# Substitutions in a minibinder against a rhodanese-related sulfurtransferase

Target sequence: MSLKTLQEIVAETKQSLHCLTPQAASEALEGNSDALVIDVREPGEVADKRPRGTINIPRGVLEMKITDYTMDPDQPIYLHCATGGRAALAAASLEHMGFNSVSIIDCSCDDLITQIGAA

Starting binder sequence: SKELVAKAKELLEKLKENQDDFNEMFMYANQAVMVLKEAIKQRPELAEELEELRRKIRAYGLGEISAEEIIAQVERIIAYLEQ

Folding the sequences together gives this model.
Amino acid sequence: MSLKTLQEIVAETKQSLHCLTPQAASEALEGNSDALVIDVREPGEVADKRPRGTINIPRGVLEMKITDYTMDPDQPIYLHCATGGRAALAAASLEHMGFNSVSIIDCSCDDLITQIGAA
Amino acid sequence: SKELVAKAKELLEKLKENQDDFNEMFMYANQAVMVLKEAIKQRPELAEELEELRRKIRAYGLGEISAEEIIAQVERIIAYLEQ
């Protein structure tokens, strides 16, 4: 058996995740003042453009830094990245930590910005 | 408690120091919510003030209000806790 591709692992991981379109995420966020929307891209990507209403915690330090924002296992958390792959892997990791309300916004960063605006 | 109020005041200073850095402002504001939620547990009349802080943090993230509005709301809650 050869190595699985990134695309295969991301697809498998998404099967057990709550995945949202940018439209569904926008609607959910309008009714939820308590939600954290986390952009897991690298700071250099974020410096160019950032979706409105998001905070940046790079994928590589997410688990280390998330407790700076919340210790509530039921905290609504929405993750996104450039194309959805990093967000899917990050969501699986946060669920493993015990977060019960993790969703990914499964789209390109450009599509998300088109839906909710840029910062 | 006095310890929670002191921590909230430390976070207030961090907010003031970092209001030009979006990520840091968001981080310290969320930490302030965590501390103040615990600090007001025995003051249920302050629950709406905390909810207003959450609304302001979201509006700030959306670019609709300035960091000063978050700072003012944290100051307001601390003032009530000290009464």

The target was a rhodanese-related sulfurtransferase from Pseudomonadota, possibly a single domain of it, and the binder was a helical protein of 83 residues. The binder's helix 2 lay across the target's strand residues I55 and N56, helical residues D68 and Y69, and loop residues T70 and M71. Helix 3 reached the target's L29 and its loops at S33, D34, R52 and G53.

All structures and changes in binding described here were predicted, and none was measured. Each mutant was made from, and compared with, the reference, meaning the best design at that point.

## 1. N30R

Replacing N30 in helix 2 with arginine made the binder more likely to bind, by the model. Asparagine had only rested against the target's Y69. Arginine kept that contact and reached further into the target, touching L36, forming a salt bridge with D34, and hydrogen bonding to Q75 and the backbones of D34 and Y69. Its long stem and polar tip probably suited a spot where hydrophobic side chains lay beside hydrogen bond acceptors. This mutant became the reference.

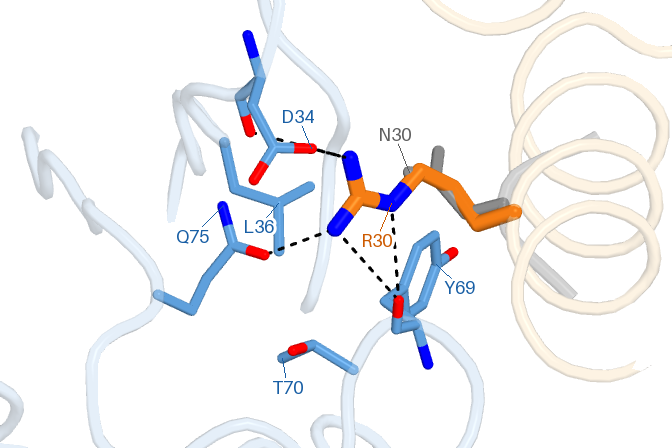
N30R, with the old side chain in gray, the new one in orange, and target residues D34, L36, Y69, T70 and Q75 in blue. Only one of the repeated predictions is pictured each time, with dashes for its possible hydrogen bonds; the description keeps to bonds found in a majority of the models.

## 2. L62Q

With L62Q in helix 3, the model judged binding far less likely. Leucine had hydrogen bonded to the target's R52 through its backbone, and the mutant could not be placed reliably on the target. Glutamine has the same backbone, so the loss may have come from giving up a hydrophobic side chain. L62 stayed.

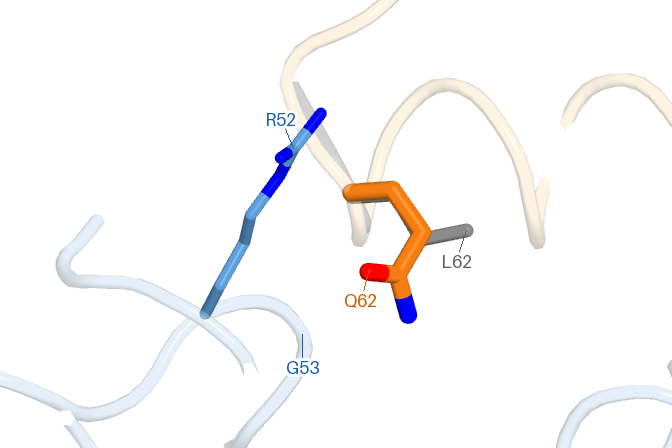
L62Q beside target residues R52 and G53.

## 3. F22W

F22W, in helix 2, left the predicted likelihood of binding about the same. Phenylalanine had lain against the target's R50 and I55, whereas tryptophan met R50, G53 and T54. The binder's N23 also gained contact with the target's N56. The larger ring seemed to trade one surface for another, and the reference did not change.

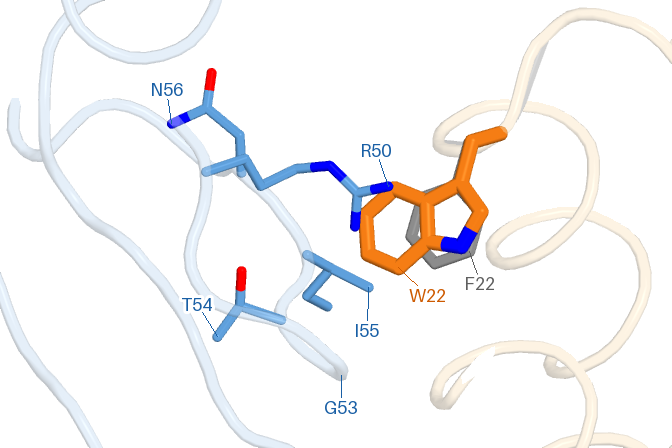
F22W with target residues R50, G53, T54, I55 and N56.

## 4. F22M and F26S

The helix 2 pair F22M and F26S was about as likely to bind as the reference, by the model. F22 had contacted the target's R50 and I55, and F26 its L36, I55 and Y69. Methionine only grazed R50 and T54, and serine only brushed I55 and Y69. The binder's R30 also lost its salt bridge and its bonds to the target's Y69 and Q75.

New hydrogen bonds from binder N23 to target R50 and from binder R58 to the target's G53 backbone may have compensated, but the contacts did not really explain why so much loss cost so little. Neither substitution was kept.

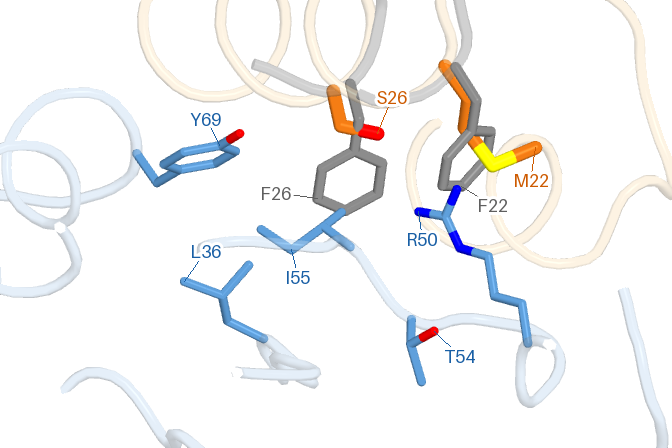
F22M and F26S with target residues L36, R50, T54, I55 and Y69.

## 5. M27I

M27I, in helix 2, made predicted binding far less likely. Methionine had nestled against the target's D68 and Y69, and with isoleucine the model found no dependable arrangement of the complex. Both residues are hydrophobic, so shape was the likelier cause: a short, branched side chain may not follow this surface as flexible methionine can. M27 remained.

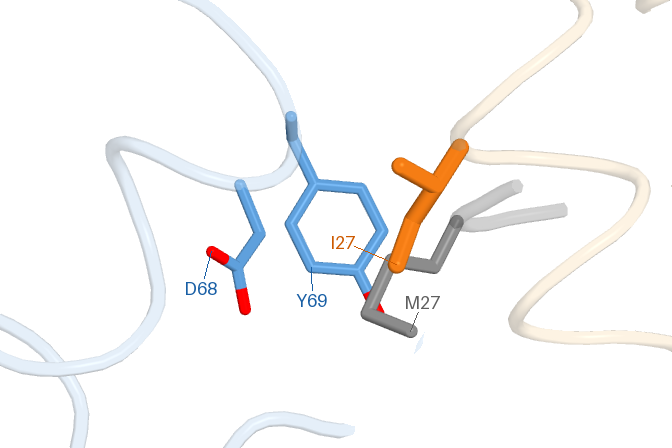
M27I next to target residues D68 and Y69.

## 6. E64P

The model rated E64P, in the loop after helix 3, less likely to bind. Glutamate had formed a salt bridge with the target's R52, and the mutant's position on the target was uncertain. Proline both removes the charge and restricts the backbone, and either effect could have been responsible. The substitution was dropped.

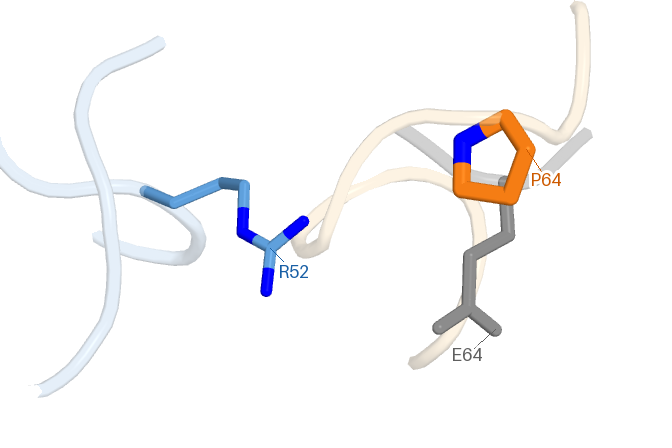
E64P near target residue R52.

## 7. R30Q

Exchanging the binder's R30 for glutamine made no clear difference to the modelled chance of binding. Glutamine still touched the target's L36 and Y69 and hydrogen bonded to the Y69 backbone, but lacked arginine's links to D34 and Q75. The binder's R58 also lost its bond to the target's L29 backbone. This suggested that reach and a hydrogen bond donor mattered more at position 30 than charge. The reference kept R30.

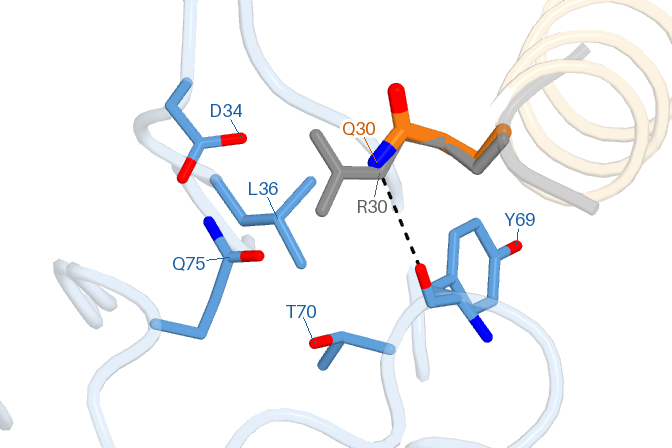
R30Q among target residues D34, L36, Y69, T70 and Q75.

## 8. L62K

Lysine in place of the binder's L62 left the design far less likely to bind, by the model. No trustworthy complex emerged, so the fate of the backbone bond to the target's R52 was unknown. Repulsion from R52 was possible, but neutral glutamine had fared similarly, making the loss of leucine's hydrophobic side chain the simpler inference. L62 was retained.

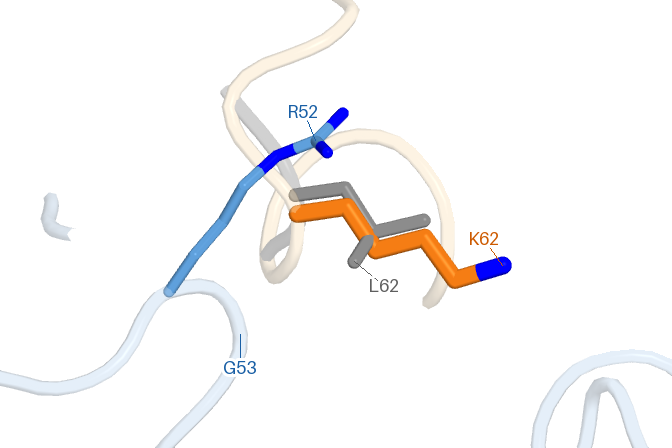
L62K beside target residues R52 and G53.

## 9. F22Y

F22Y made the binder far more likely to bind, according to the model. Tyrosine preserved phenylalanine's contacts with the target's R50 and I55, added T54, and hydrogen bonded to R50 and the T54 backbone. Elsewhere, the binder's R54 gained contact with the target's D34, while binder N23 and R30 lost their bonds to the backbones of target N56 and D34, respectively.

The hydroxyl probably made the difference, anchoring the ring to polar groups in a way that neither tryptophan nor methionine had. The reference now carried F22Y and N30R.

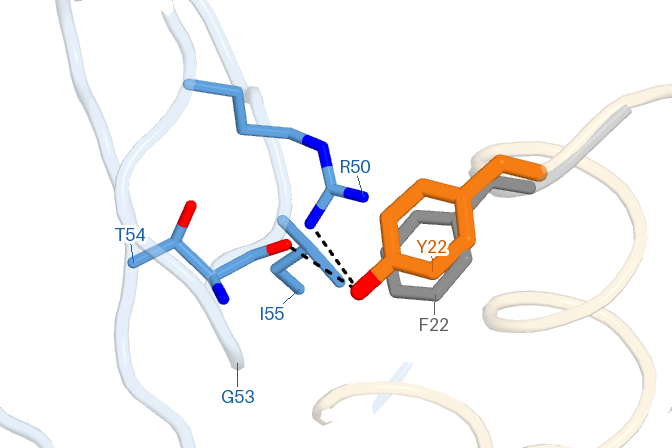
F22Y with target residues R50, G53, T54 and I55.

## 10. K14V and M27L

Combining K14V in helix 1 with M27L in helix 2 gave a mutant predicted to be far less likely to bind. K14 had made no lasting contact with the target, while M27 had lain against its D68 and Y69. The model could not settle on a binding mode. M27L was the natural suspect after the isoleucine result, although an effect of K14V on the fold could not be excluded. Both were discarded.

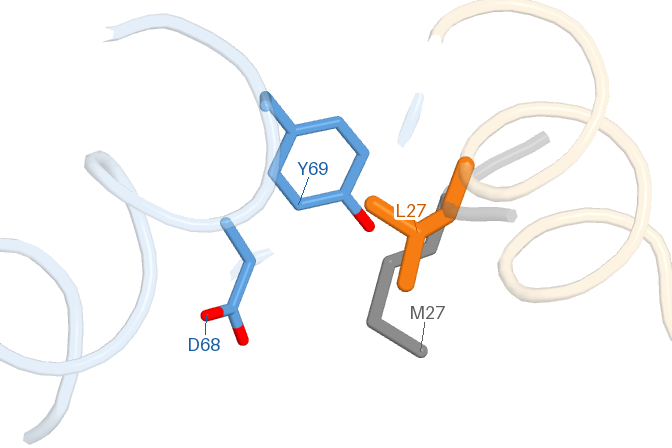
M27L next to target residues D68 and Y69.

## 11. R54I and R58Y

By the model, R54I and R58Y in helix 3 together left binding about as likely as before. Isoleucine still touched the target's D34 but could not form arginine's salt bridge. Tyrosine kept contact with the target's S33 but lost the hydrogen bond to its L29 backbone. Binder E51 lost its bond to target S33, and binder N23 regained its bond to the target's N56 backbone. The polar contacts at this edge appeared replaceable, but the pair was not adopted.

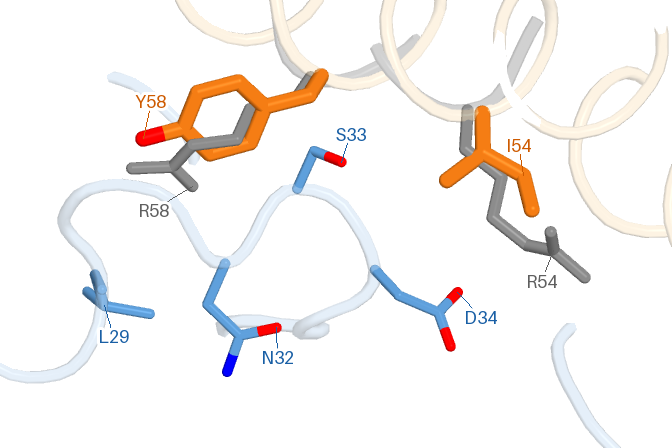
R54I and R58Y with target residues L29, N32, S33 and D34.

## 12. R30F and R54N

Binding became far less likely in the model when R30F was paired with R54N. Phenylalanine covered the target's L36 and Y69 but made none of arginine's polar bonds. Asparagine touched the target's S33 and D34, leaving D34 without a salt bridge from either position. The binder's Y22 also lost the target's I55, and F26 lost L36 and Y69, although binder K37 gained a salt bridge with target D72.

Each salt bridge had been given up before at little cost, so losing both, or crowding by the new ring, may have mattered. The two substitutions could not be separated, and neither was kept.

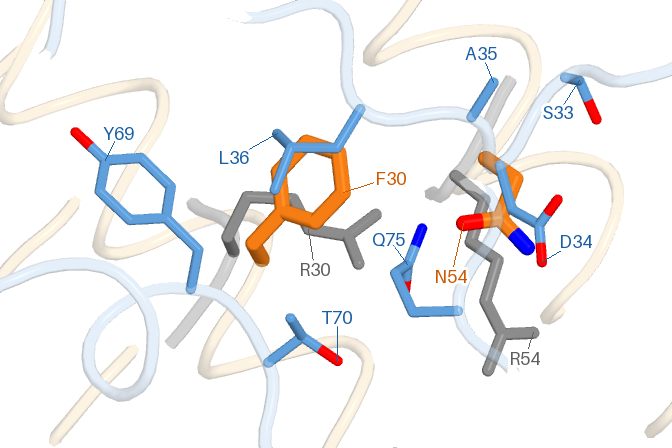
R30F and R54N with target residues S33, D34, L36, Y69 and Q75.

## 13. F26Q

The F26Q mutant was far less likely to bind, by the model. Phenylalanine had spanned the target's L36, I55 and Y69, whereas glutamine touched I55 and hydrogen bonded to the T54 backbone. The binder's Y22 lost I55 and shifted its backbone partner from T54 to G53. Binder R30 traded its salt bridge for a bond to the target's D34 backbone, and binder N23 bonded to the N56 backbone.

Serine had been tolerated here alongside F22M, so lost hydrophobic contact was not a complete explanation. Glutamine may also have displaced Y22 from T54. F26 stayed.

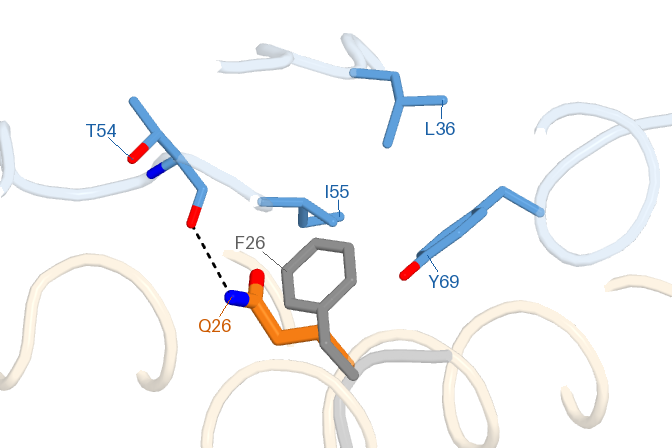
F26Q with target residues L36, T54, I55 and Y69.

## 14. M27Y

Tyrosine at the binder's position 27 lowered the predicted likelihood of binding. Like methionine, it lay against the target's D68 and Y69, and it added a hydrogen bond to D68. The binder's Q31, however, lost its bond to the D68 backbone, while binder R58 gained one to the target's G53 backbone. As with the branched replacements, a less adaptable shape may have fitted poorly, despite the extra bond. The reference kept methionine.

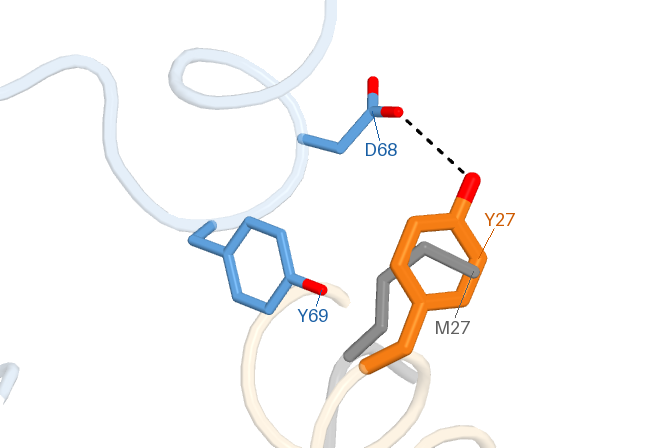
M27Y next to target residues D68 and Y69.

## 15. N23D and Q73F

With N23D in helix 2 and Q73F in helix 4, the model found binding far more likely. Asparagine had only skimmed the target's I55, N56 and Y69. Aspartate formed a salt bridge with the target's R50 and hydrogen bonded to its N56 backbone. Binder K37 also paired with target D72, while binder Y22 lost I55 and binder E51 lost S33.

Position 73 made no persistent target contact as either residue. The new negative charge beside R50 was therefore the more plausible cause, but neither substitution was tested alone. Both entered the reference.

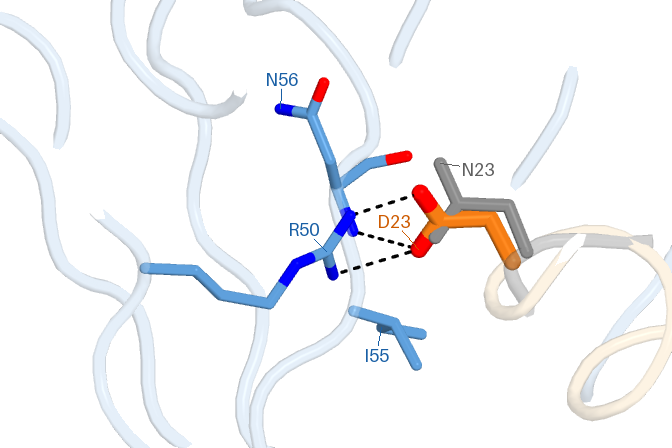
N23D with target residues R50, I55 and N56.

## 16. R30V

R30V left the binder far less likely to bind, by the model. Valine touched only the target's Y69, giving up L36 and all of arginine's polar bonds to D34, Y69 and Q75. The binder's M34 also lost the target's M71. Valine probably lacked both the reach and the hydrogen bond donor that arginine and glutamine shared. R30 remained.

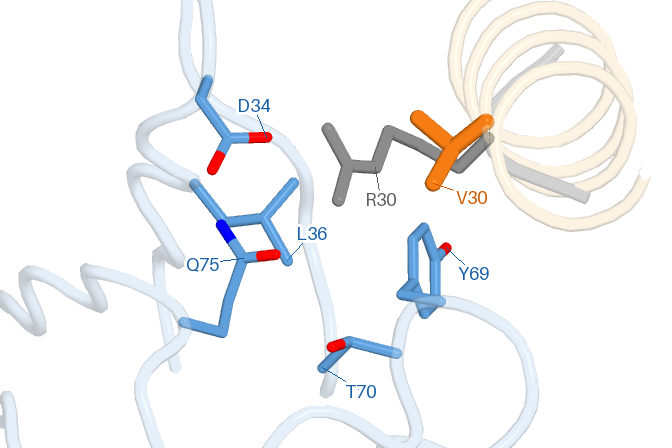
R30V among target residues D34, L36, Y69, T70 and Q75.

## 17. R30L and M34D

The helix 2 substitutions R30L and M34D together made modelled binding far less likely. Leucine reached the target's L36 and Y69 but offered no polar bonds. Methionine had covered the target's Y69, T70 and M71, whereas the aspartate replacing it made no stable contact. Binder R54 also lost its close contact with target S33 and D34, though binder D23 gained contact with N56.

Lost hydrogen bonds, lost hydrophobic cover and a negative charge near an acidic part of the target could all have contributed. The pair was not carried forward.

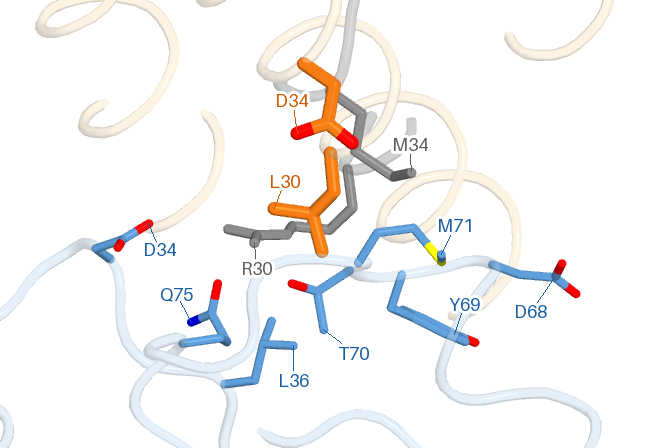
R30L and M34D with target residues D34, L36, D68, Y69, T70, M71 and Q75.

## The final design

The best design overall came from mutant 15 and carried F22Y, N23D, N30R and Q73F. By the model, it was far more likely to bind than the starting binder, and its interface was predicted with confidence.

Final binder sequence: SKELVAKAKELLEKLKENQDDYDEMFMYARQAVMVLKEAIKQRPELAEELEELRRKIRAYGLGEISAEEIIAFVERIIAYLEQ

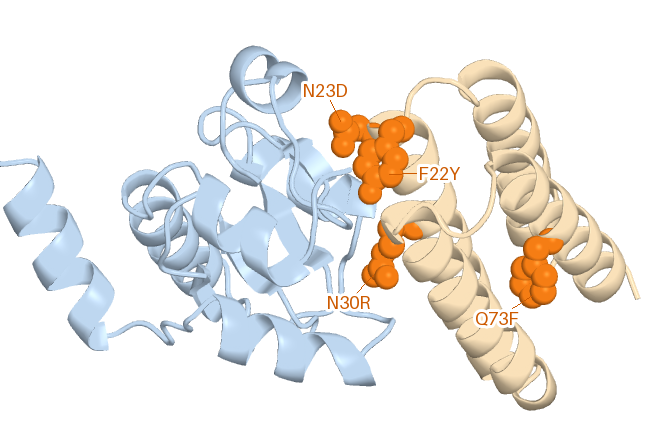
The whole final complex, with the target in pale blue, the binder in pale orange, and side chains that differ from the start as orange spheres.

## What this target wants from a binder

The predictions favored a helix 2 with a hydrophobic middle and well-placed polar groups around it. At binder position 22 they preferred tyrosine, lying against the target's R50 and bonding to its T54 backbone. At 23 they pointed to aspartate, facing R50 and N56, though its benefit was seen only together with Q73F. Position 30 called for a long hydrogen bond donor, arginine or glutamine, able to reach the target's L36 and Y69 backbone.

The binder's F26, M27 and M34 covered the surface around the target's Y69, with M27 preferred over every replacement tried. The evidence for F26 was mixed, and M34 was changed only in a pair. Binder Q31 and K37 added links to the target's D68 and D72. Near the target's R52 and G53, the predictions favored keeping L62 and E64, beside the backbone bond made by G61. The binder's R54 and R58 appeared more open to change.

The choices the predictions disfavored were branched or aromatic residues at binder position 27, nonpolar residues at 30, glutamine at 26, glutamine or lysine at 62, and proline at 64. Aspartate at 34 was also suspect, though it was never tested alone.